Notes on a minibinder against a bacterial glutathione peroxidase

The surface that the binder covers is made of loops. It takes in Phe66 and Leu67, Asn98, the stretch from Ser114 to Gly118, the run Arg120-Ile121-Glu122-Trp123, and Leu141 to Thr144. Much of it is greasy (Leu116, Leu117, Trp123, Leu141), with polar and charged groups set among the hydrophobic ones. The target is a glutathione peroxidase from Bacteria, a family of enzymes that reduce peroxides.

Target sequence: MSIYEIIVQKQDGTDQSMSDFQGQVLLVVNTAPGCGLAPQYKELQELYDIYKDKGFVVLDFPCNQFLNQAPGSDEEINQTCSLTYGTSFPRFAKIEVNGAGASPLYRYLKKEKSTLLGGRIEWNFTKFLVDRQGRVVKRYLPTTSPLKLKEDIELYLEK

The binder is an 82-residue helical minibinder. Its helices 2 and 3 supply most of the contacts, and Lys58 on helix 4 adds one at Leu116.

Starting binder sequence: SVEDLFEGYDEEEALYLVIVAAFMFLPPDKLEIIHKMLEEVEERYAEDPDDPEVKKMKVEIFRFIVRELGPERLRKYLRQFQ

The two are predicted to dock like this:
């Protein structure tokens, strides 16, 4: 099973194949604009600005499962993320990351980078790094600052 | 006792629930401590899932979080999962 066989949903309700990101280094993040960790949006944007021309992309998956901190429509989430945090990286339709309704992408990510807790997503802003061949190479805790990922991003951009 | 609040949960589930509660309720300085504990235990687990130190570290994390939250917040939090 390849990550590139997975279909995700864009905010307009249409499908997008993960194969559209083939050859890029991906940082996949479940997000919530109402979370105390929401300042991380600015750090994610900074990473995107530094590395996007080198084949890096941040993939933003809003998720409301942790204290309902991503309420409202996808349009309302877009407004908050764009206006308050200035983000321009790709944002997708709101998903679930845990439980029976979990996104197929997140079932895949959790299986590829399992944890002592069976891979369950701990909180908003859990991060997965995916190399240019679609391999999930690293997982980061919600509290890991995105800017601390620079060395890892650069390493996988060179491969 | 605090352990009685988790009656009916297996160890992995109980640990997951307290970690989620930590992110929900604890201040940044406590989350920094938990972050470092989680990083260390996950590193050991990835290297050897059967490392006996992993079980010991999971108990330490659980007890630290439970102590910081207190029984009142935990009881209230856990009721939403009945």
């Amino acid at each position: 099973m390849s990550i590139y066989e997975i279909i995700v949903q864009k905010q307009d309700g249409t499908d997008q194949s993960m194969s559209d990101f083939q050859g890029q280094v991906l940082l996949v993040v479940n997000t919530a604009p109402g979370c105390g960790l929401a300042p991380q949006y600015k750090e994610l944007q900074e990473l995107y600005d530094i590395y996007k021309d080198k084949g890096f992309v941040v993939l933003d998956f809003p998720c409301n499962q942790f204290l309902n901190q991503a309420p409202g429509s996808d349009e309302e989430i877009n407004q908050t993320c764009s206006l308050t945090y200035g983000t321009s990286f790709p944002r997708f339709a709101k998903i679930e990351v845990n439980g029976a309704g979990a996104s197929p992408l997140y079932r895949y990510l959790k299986k590829e980078k399992s944890t002592l807790l069976g891979g369950r997503i701990e909180w908003n802003f859990t991060k997965f790094l995916v190399d240019r061949q679609g391999r999930v190479v690293k997982r980061y805790l919600p509290t890991t600052s995105p800017l601390k990922l620079k060395e890892d991003i650069e390493l996988y951009l060179e491969k | 006792s605090v352990e009685d609040l988790f009656e009916g949960y297996d160890e992995e589930e109980a640990l997951y629930l307290v970690i989620v509660a930590a992110f929900m309720f604890l201040p940044p300085d406590k989350l920094e401590i938990i972050h470092k504990m989680l990083e260390e235990v996950e590193e050991r687990y990835a290297e050897d899932p059967d490392d006996p130190e992993v079980k010991k570290m999971k108990v330490e994390i659980f007890r630290f979080i439970v102590r910081e939250l207190g029984p009142e917040r935990l009881r209230k939090y856990l009721r939403q999962f009945q």

Structures and binding effects alike are computed here, not measured, and whether any of these designs binds in reality is unknown. Each candidate is compared with the baseline, meaning the best design so far.

The first candidate carries E12V+F23Y+L38F. In comparison to the baseline, the binder carrying these substitutions shows a large predicted loss of affinity for the target. In the baseline, binder Glu12 and Phe23 sit on helix 2 and Leu38 on helix 3. Glu12 lies against target Leu117, Phe23 against Trp123, Pro142 and Thr143, and Leu38 against Leu141. The model settles on no reliable placement for the new side chains, so the contacts cannot say which of the three does the harm. The starting design remains the baseline.

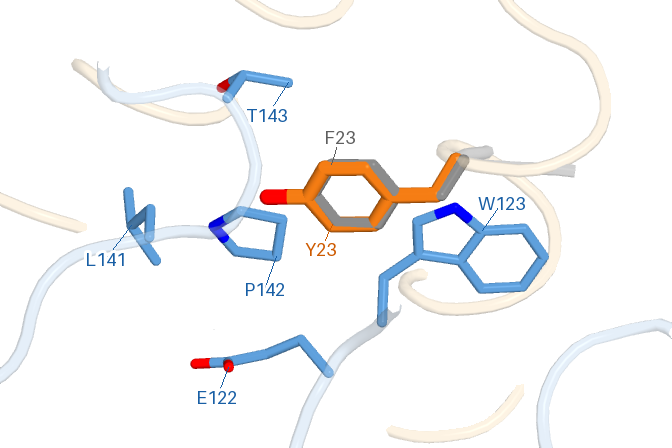
Close-up of F23Y with target residues Glu122, Trp123, Leu141, Pro142 and Thr143; the old side chain is gray, the new one orange and the target blue. These views use one predicted model apiece and draw its polar contacts as dashes; the description keeps to bonds found in a majority of the models.

The next candidate combines Y16R+H35T+E42I. Under these substitutions, the interface with the target is predicted to become much weaker. Binder Tyr16, on helix 2, hydrogen-bonds to target Asn98 and to the backbone of Ile121, and lies against Leu117 and Arg120. Arg16 keeps only the contact with Arg120, where two positive charges now sit close together. On helix 3, Thr35 keeps the hydrogen bond to Thr143 but loses His35's contacts with Leu141 and Thr144, while Ile42 gives up Glu42's hydrogen bond to the backbone of Leu116 and gains contact with Leu141. The like charges probably contribute, though the three changes are not separated. The baseline stands.

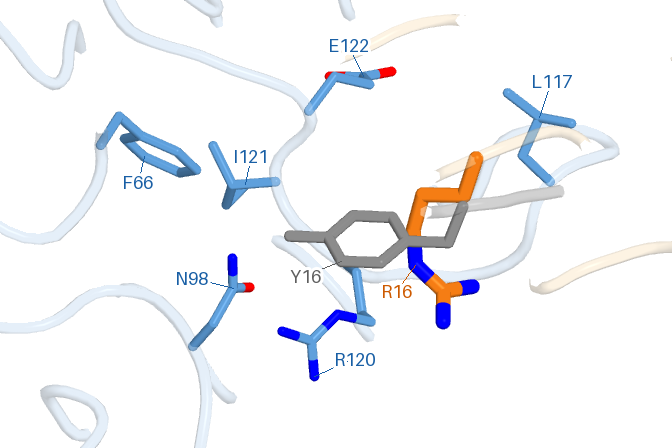
Close-up of Y16R with target residues Phe66, Asn98, Leu117, Arg120, Ile121 and Glu122.

V41G is a single substitution on helix 3. Were the binder to take it on, the predicted result would be an improvement in binding. Val41 rests on target Leu116, and Gly41, with no side chain, hardly meets it. Elsewhere, binder Leu38 gains contact with Leu117 and Lys58 hydrogen-bonds to the backbone of Leu116, while Glu12 and Tyr16 lose their contacts with Leu117. One reading is that removing bulk here lets neighbouring side chains settle differently against the leucines. V41G is carried forward into the new baseline.

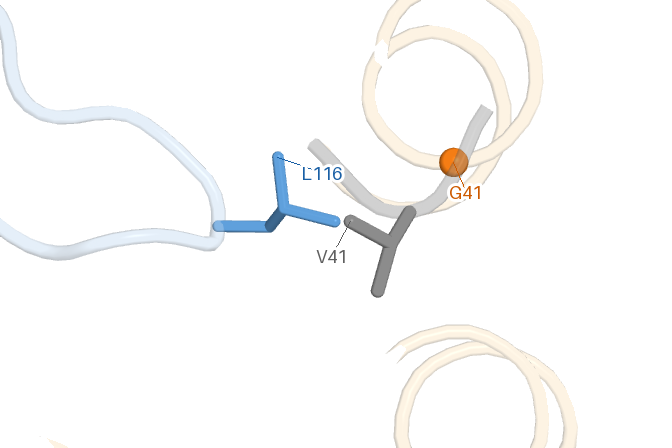
Close-up of V41G with target residue Leu116.

On that baseline comes E13T+L15S+K58R. Swapping in these substitutions is predicted to leave the binder a weaker binder of the target. Binder Glu13, on helix 2, forms a salt bridge with target Arg120, and Thr13 replaces it with a hydrogen bond. Leu15 rests on Leu117, whereas the small, polar Ser15 scarcely reaches it. Arg58 keeps the hydrogen bond to the backbone of Leu116 but not the packing, and Tyr16 loses its hydrogen bond to the backbone of Ile121. The lost greasy contact at Leu117 may matter, but this candidate alone cannot isolate it. The baseline is unchanged.

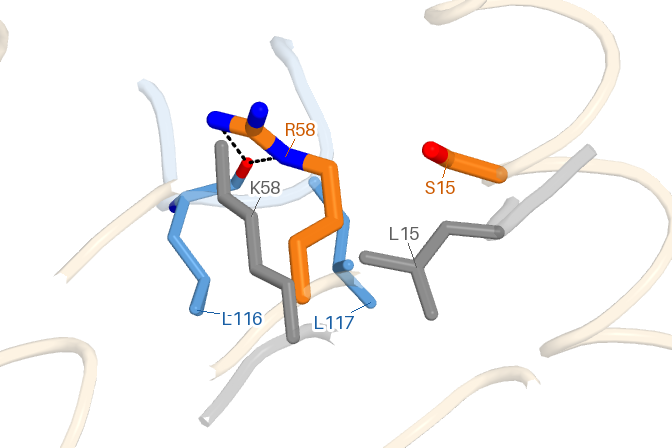
Close-up of K58R and L15S with target residues Leu116 and Leu117.

Y16A returns to the helix 2 tyrosine, this time alone. It is an instructive substitution, because it is predicted to impair binding to the target severely. In the baseline, Tyr16 hydrogen-bonds to target Asn98 and to the backbone of Ile121 and lies against Arg120. Alanine has neither the ring nor the hydroxyl, so it cannot make those side-chain hydrogen bonds, which is a likely reason for the drop. The model gives no dependable position for Ala16, so its own contacts stay unknown. The baseline does not move.

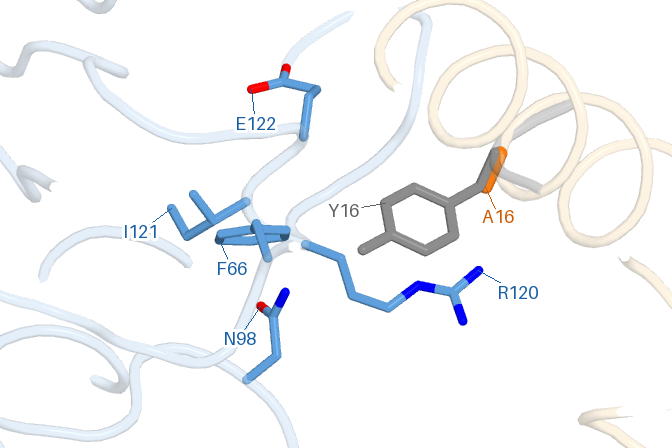
Close-up of Y16A, laid onto the earlier design's pose, with target residues Phe66, Asn98, Arg120, Ile121 and Glu122.

The following candidate joins M24Y+H35L+E42S. In comparison to the baseline, the binder carrying them shows a large predicted loss of affinity for the target. Binder Met24, on helix 2, lies against target Leu67 and Trp123. On helix 3, His35 hydrogen-bonds to Thr143 and touches Thr144, and Glu42 hydrogen-bonds to the backbone of Leu116 while resting on Thr115 and Leu116. Leucine cannot replace the histidine's side-chain hydrogen bond, which may be part of the cost. The modelled placement is too uncertain to show new contacts or divide the blame. The baseline is kept.

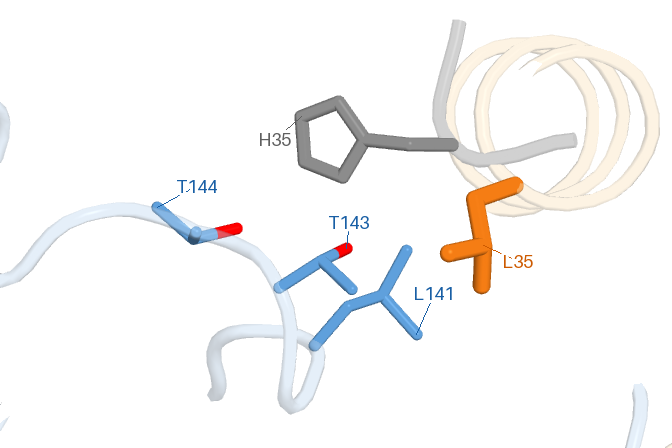
Close-up of H35L with target residues Leu141, Thr143 and Thr144.

E13T+I19V+K76R brings together two helix 2 positions and one on helix 5. Under these substitutions, the interface with the target is predicted to become stronger. Thr13 exchanges the salt bridge with target Arg120 for a hydrogen bond and close contact with the same residue. Val19, one carbon shorter than isoleucine, stays on Leu117 but leaves Glu122. Residue 76 has no steady target contact before or after. Binder Glu12 now rests on Leu117 and Gly118, and Tyr16 on Ile121, while Lys58 loses its hydrogen bond to the backbone of Leu116. These gains may explain the result, but the credit belongs to the set. All three substitutions join V41G in the new baseline.

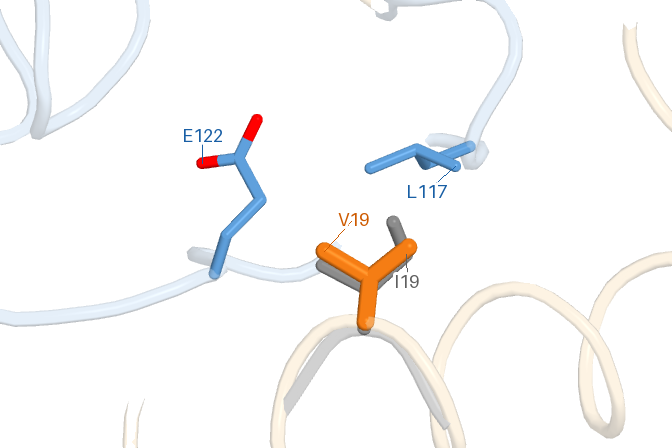
Close-up of I19V with target residues Leu117 and Glu122.

K58R is now tried by itself on helix 4. Were the binder to take it on, the predicted result would be no real change in binding. Lys58 lies against target Leu116, and Arg58 does the same while adding a hydrogen bond to that residue's backbone. Binder Tyr45 also picks up contact with Ser114. Both side chains are long and positively charged, which fits the even result. The baseline stays as it is.

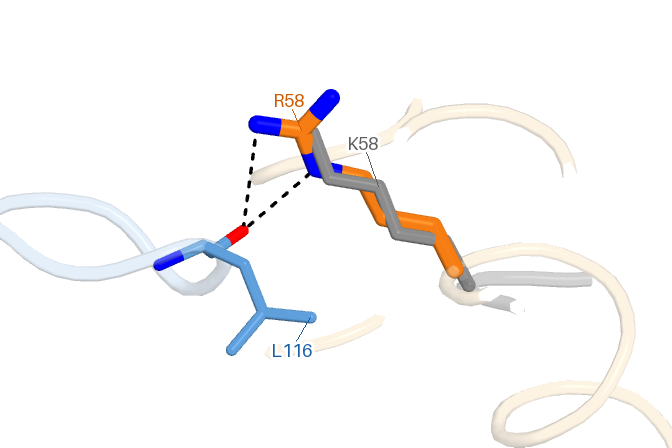
Close-up of K58R with target residue Leu116.

E11D shortens an acidic side chain on helix 2. Swapping it in is predicted to leave the binder an equally good binder of the target. Neither Glu11 nor Asp11 has a steady target contact, and the negative charge is preserved, so little change is unsurprising. Lys58 regains its hydrogen bond to the backbone of Leu116, without a visible benefit. The substitution is not carried forward.

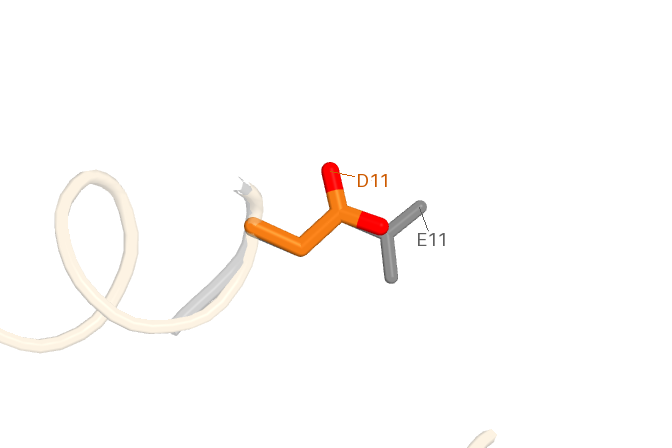
Close-up of E11D, with no target residue close enough to be drawn.

E40K reverses a charge on helix 3. It is informative, because it is predicted to leave binding to the target about where it was. Residue 40 has no steady target contact in either form. Elsewhere, binder Glu12 gains a salt bridge with target Arg120 and Glu42 a hydrogen bond to Thr115, yet the prediction does not improve, and the contacts do not explain why. The baseline holds.

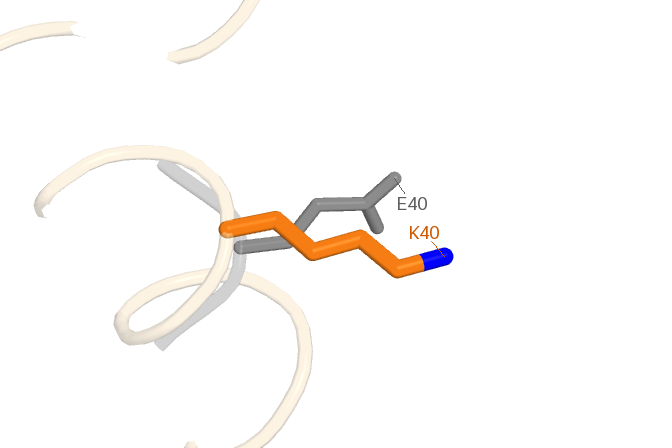
Close-up of E40K, with no target residue close enough to be drawn.

Y16E puts an acid at the helix 2 tyrosine position. In comparison to the baseline, the binder carrying it shows a large predicted loss of affinity for the target. Glu16 touches target Leu117 and Arg120 but loses the hydrogen bonds to Asn98 and the Ile121 backbone. Binder Glu12 also leaves Leu117, and Thr13 loses both its hydrogen bond to and its contact with Arg120. An opposite charge near Arg120 apparently does not make up for the tyrosine's lost contacts. The baseline remains.

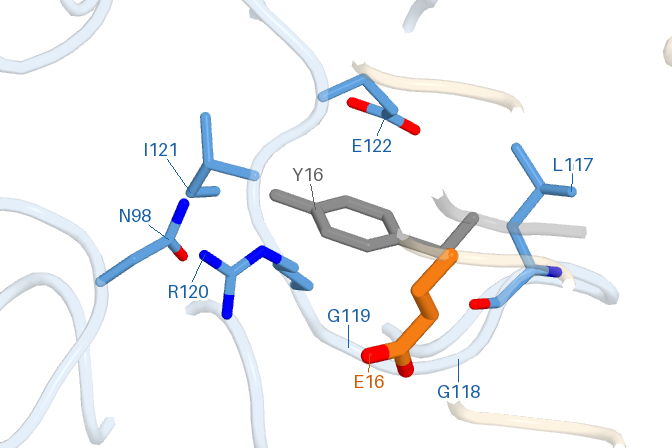
Close-up of Y16E with target residues Asn98, Leu117, Gly118, Gly119, Arg120, Ile121 and Glu122.

Y16T tests a small side chain that still has a hydroxyl. Under this substitution, the interface with the target is predicted to become much weaker. Tyr16 had offered hydrogen bonds to target Asn98 and the Ile121 backbone, plus contact with Arg120 and Ile121. Threonine lacks the aromatic ring and is much shorter, so a hydroxyl alone seems not to be enough. Its modelled position is not reliable enough to read contacts. The baseline is retained.

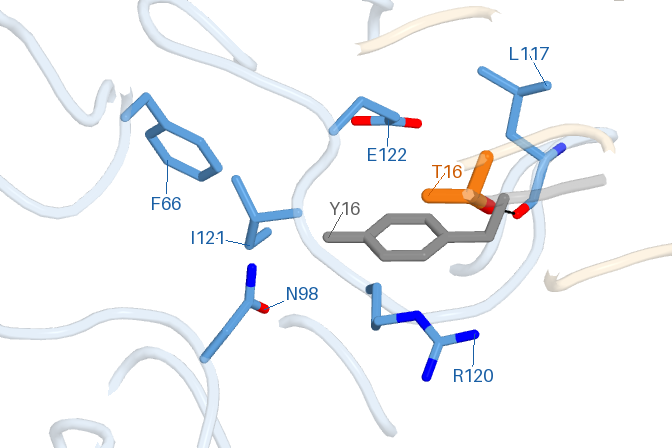
Close-up of Y16T with target residues Phe66, Asn98, Leu117, Arg120, Ile121 and Glu122.

T13E+V19I+G41V restores the starting residues at three positions. Were the binder to take them on, the predicted result would be a loss of binding. Glu13 only grazes target Arg120, Ile19 moves from Leu117 to Glu122, and Val41 again rests on Leu116. Binder Glu12 loses Gly118, Tyr16 exchanges Ile121 for Leu117, and Leu38 loses Leu117. The added contact at Leu116 evidently does not offset the rest, though the individual shares are unknown. The baseline keeps Thr13, Val19 and Gly41.

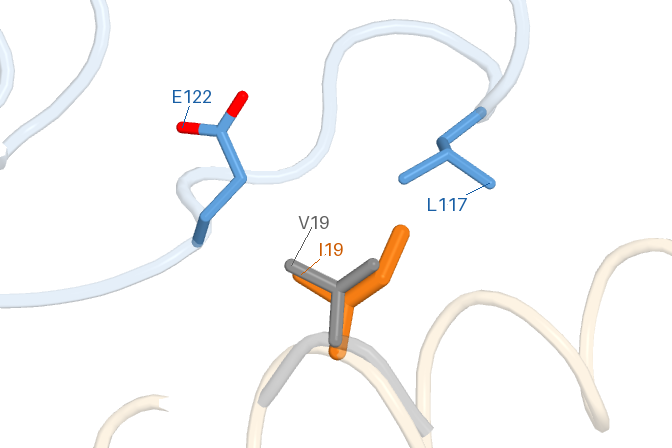
Close-up of V19I with target residues Leu117 and Glu122.

V20H+E39M+Y45V changes one residue on helix 2 and two on helix 3. Swapping in these substitutions is predicted to leave the binder a much weaker binder of the target. His20 still lies against target Trp123, as Val20 did, and Met39 gains contact with Leu141. Val45, however, only grazes Leu116 and loses Tyr45's contact with Thr115, and Tyr16 loses its hydrogen bond to Asn98. The smaller side chain at 45 may contribute, but the three effects cannot be separated. The baseline is unchanged.

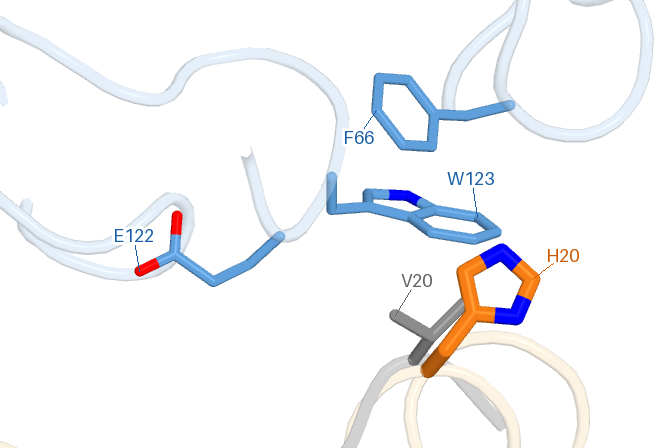
Close-up of V20H with target residues Phe66, Glu122 and Trp123.

L38K places a charge on helix 3. It is a telling substitution, because it is predicted to impair binding to the target severely. Leu38 lies against target Leu117 and Leu141. Lys38 touches both, along with Thr115 and Leu116, but the whole binder shifts, and contacts from Glu12 to Leu117 and Gly118 and from Thr13 to Arg120 disappear. A charged group suits this greasy patch poorly, a likely reason for the loss. The baseline is not replaced.

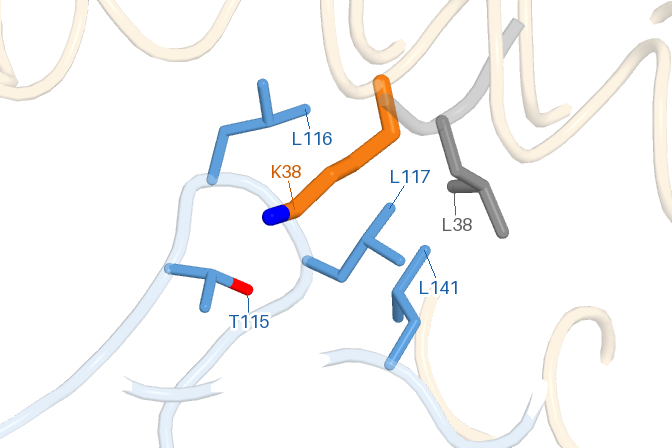
Close-up of L38K with target residues Thr115, Leu116, Leu117 and Leu141.

The overall best is therefore the starting design with V41G+E13T+I19V+K76R, predicted to bind far better than the start.

Final binder sequence: SVEDLFEGYDEETALYLVVVAAFMFLPPDKLEIIHKMLEEGEERYAEDPDDPEVKKMKVEIFRFIVRELGPERLRRYLRQFQ

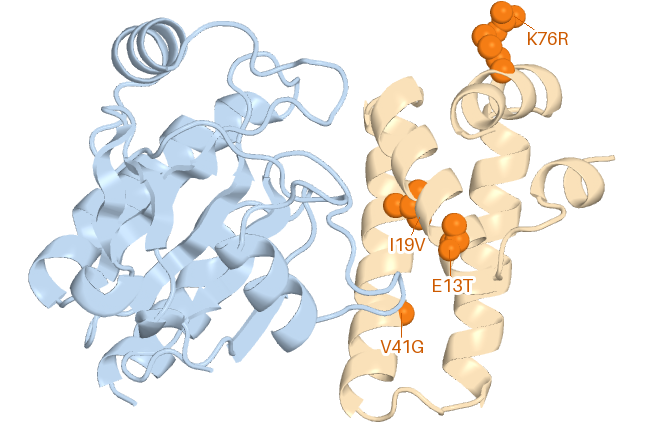
The whole final complex, with the target pale blue, the binder pale orange, and the side chains that differ from the start as orange spheres.

What the predictions favor is a binder that keeps tyrosine at 16, where it meets target Asn98, Arg120 and Ile121. Alanine, glutamate and threonine each fail there alone, and arginine fails in company. Position 38 wants an uncharged, greasy side chain against Leu117 and Leu141: lysine fails alone, and phenylalanine appears in a failed set. Glycine at 41 is favored over valine near Leu116. Threonine at 13 and valine at 19 belong to a favorable set, but their separate worth is unproven. Leucine at 15 is probably worth keeping against Leu117. Phe23, Met24, His35, Glu42 and Tyr45 also carry contacts and were changed only in losing combinations, so caution is sensible there. Position 58 accepts lysine or arginine, and positions 11 and 40, away from the target, tolerate the changes tried. The main things to avoid are losing the tyrosine at 16 and putting a charge at 38 among the target's leucines.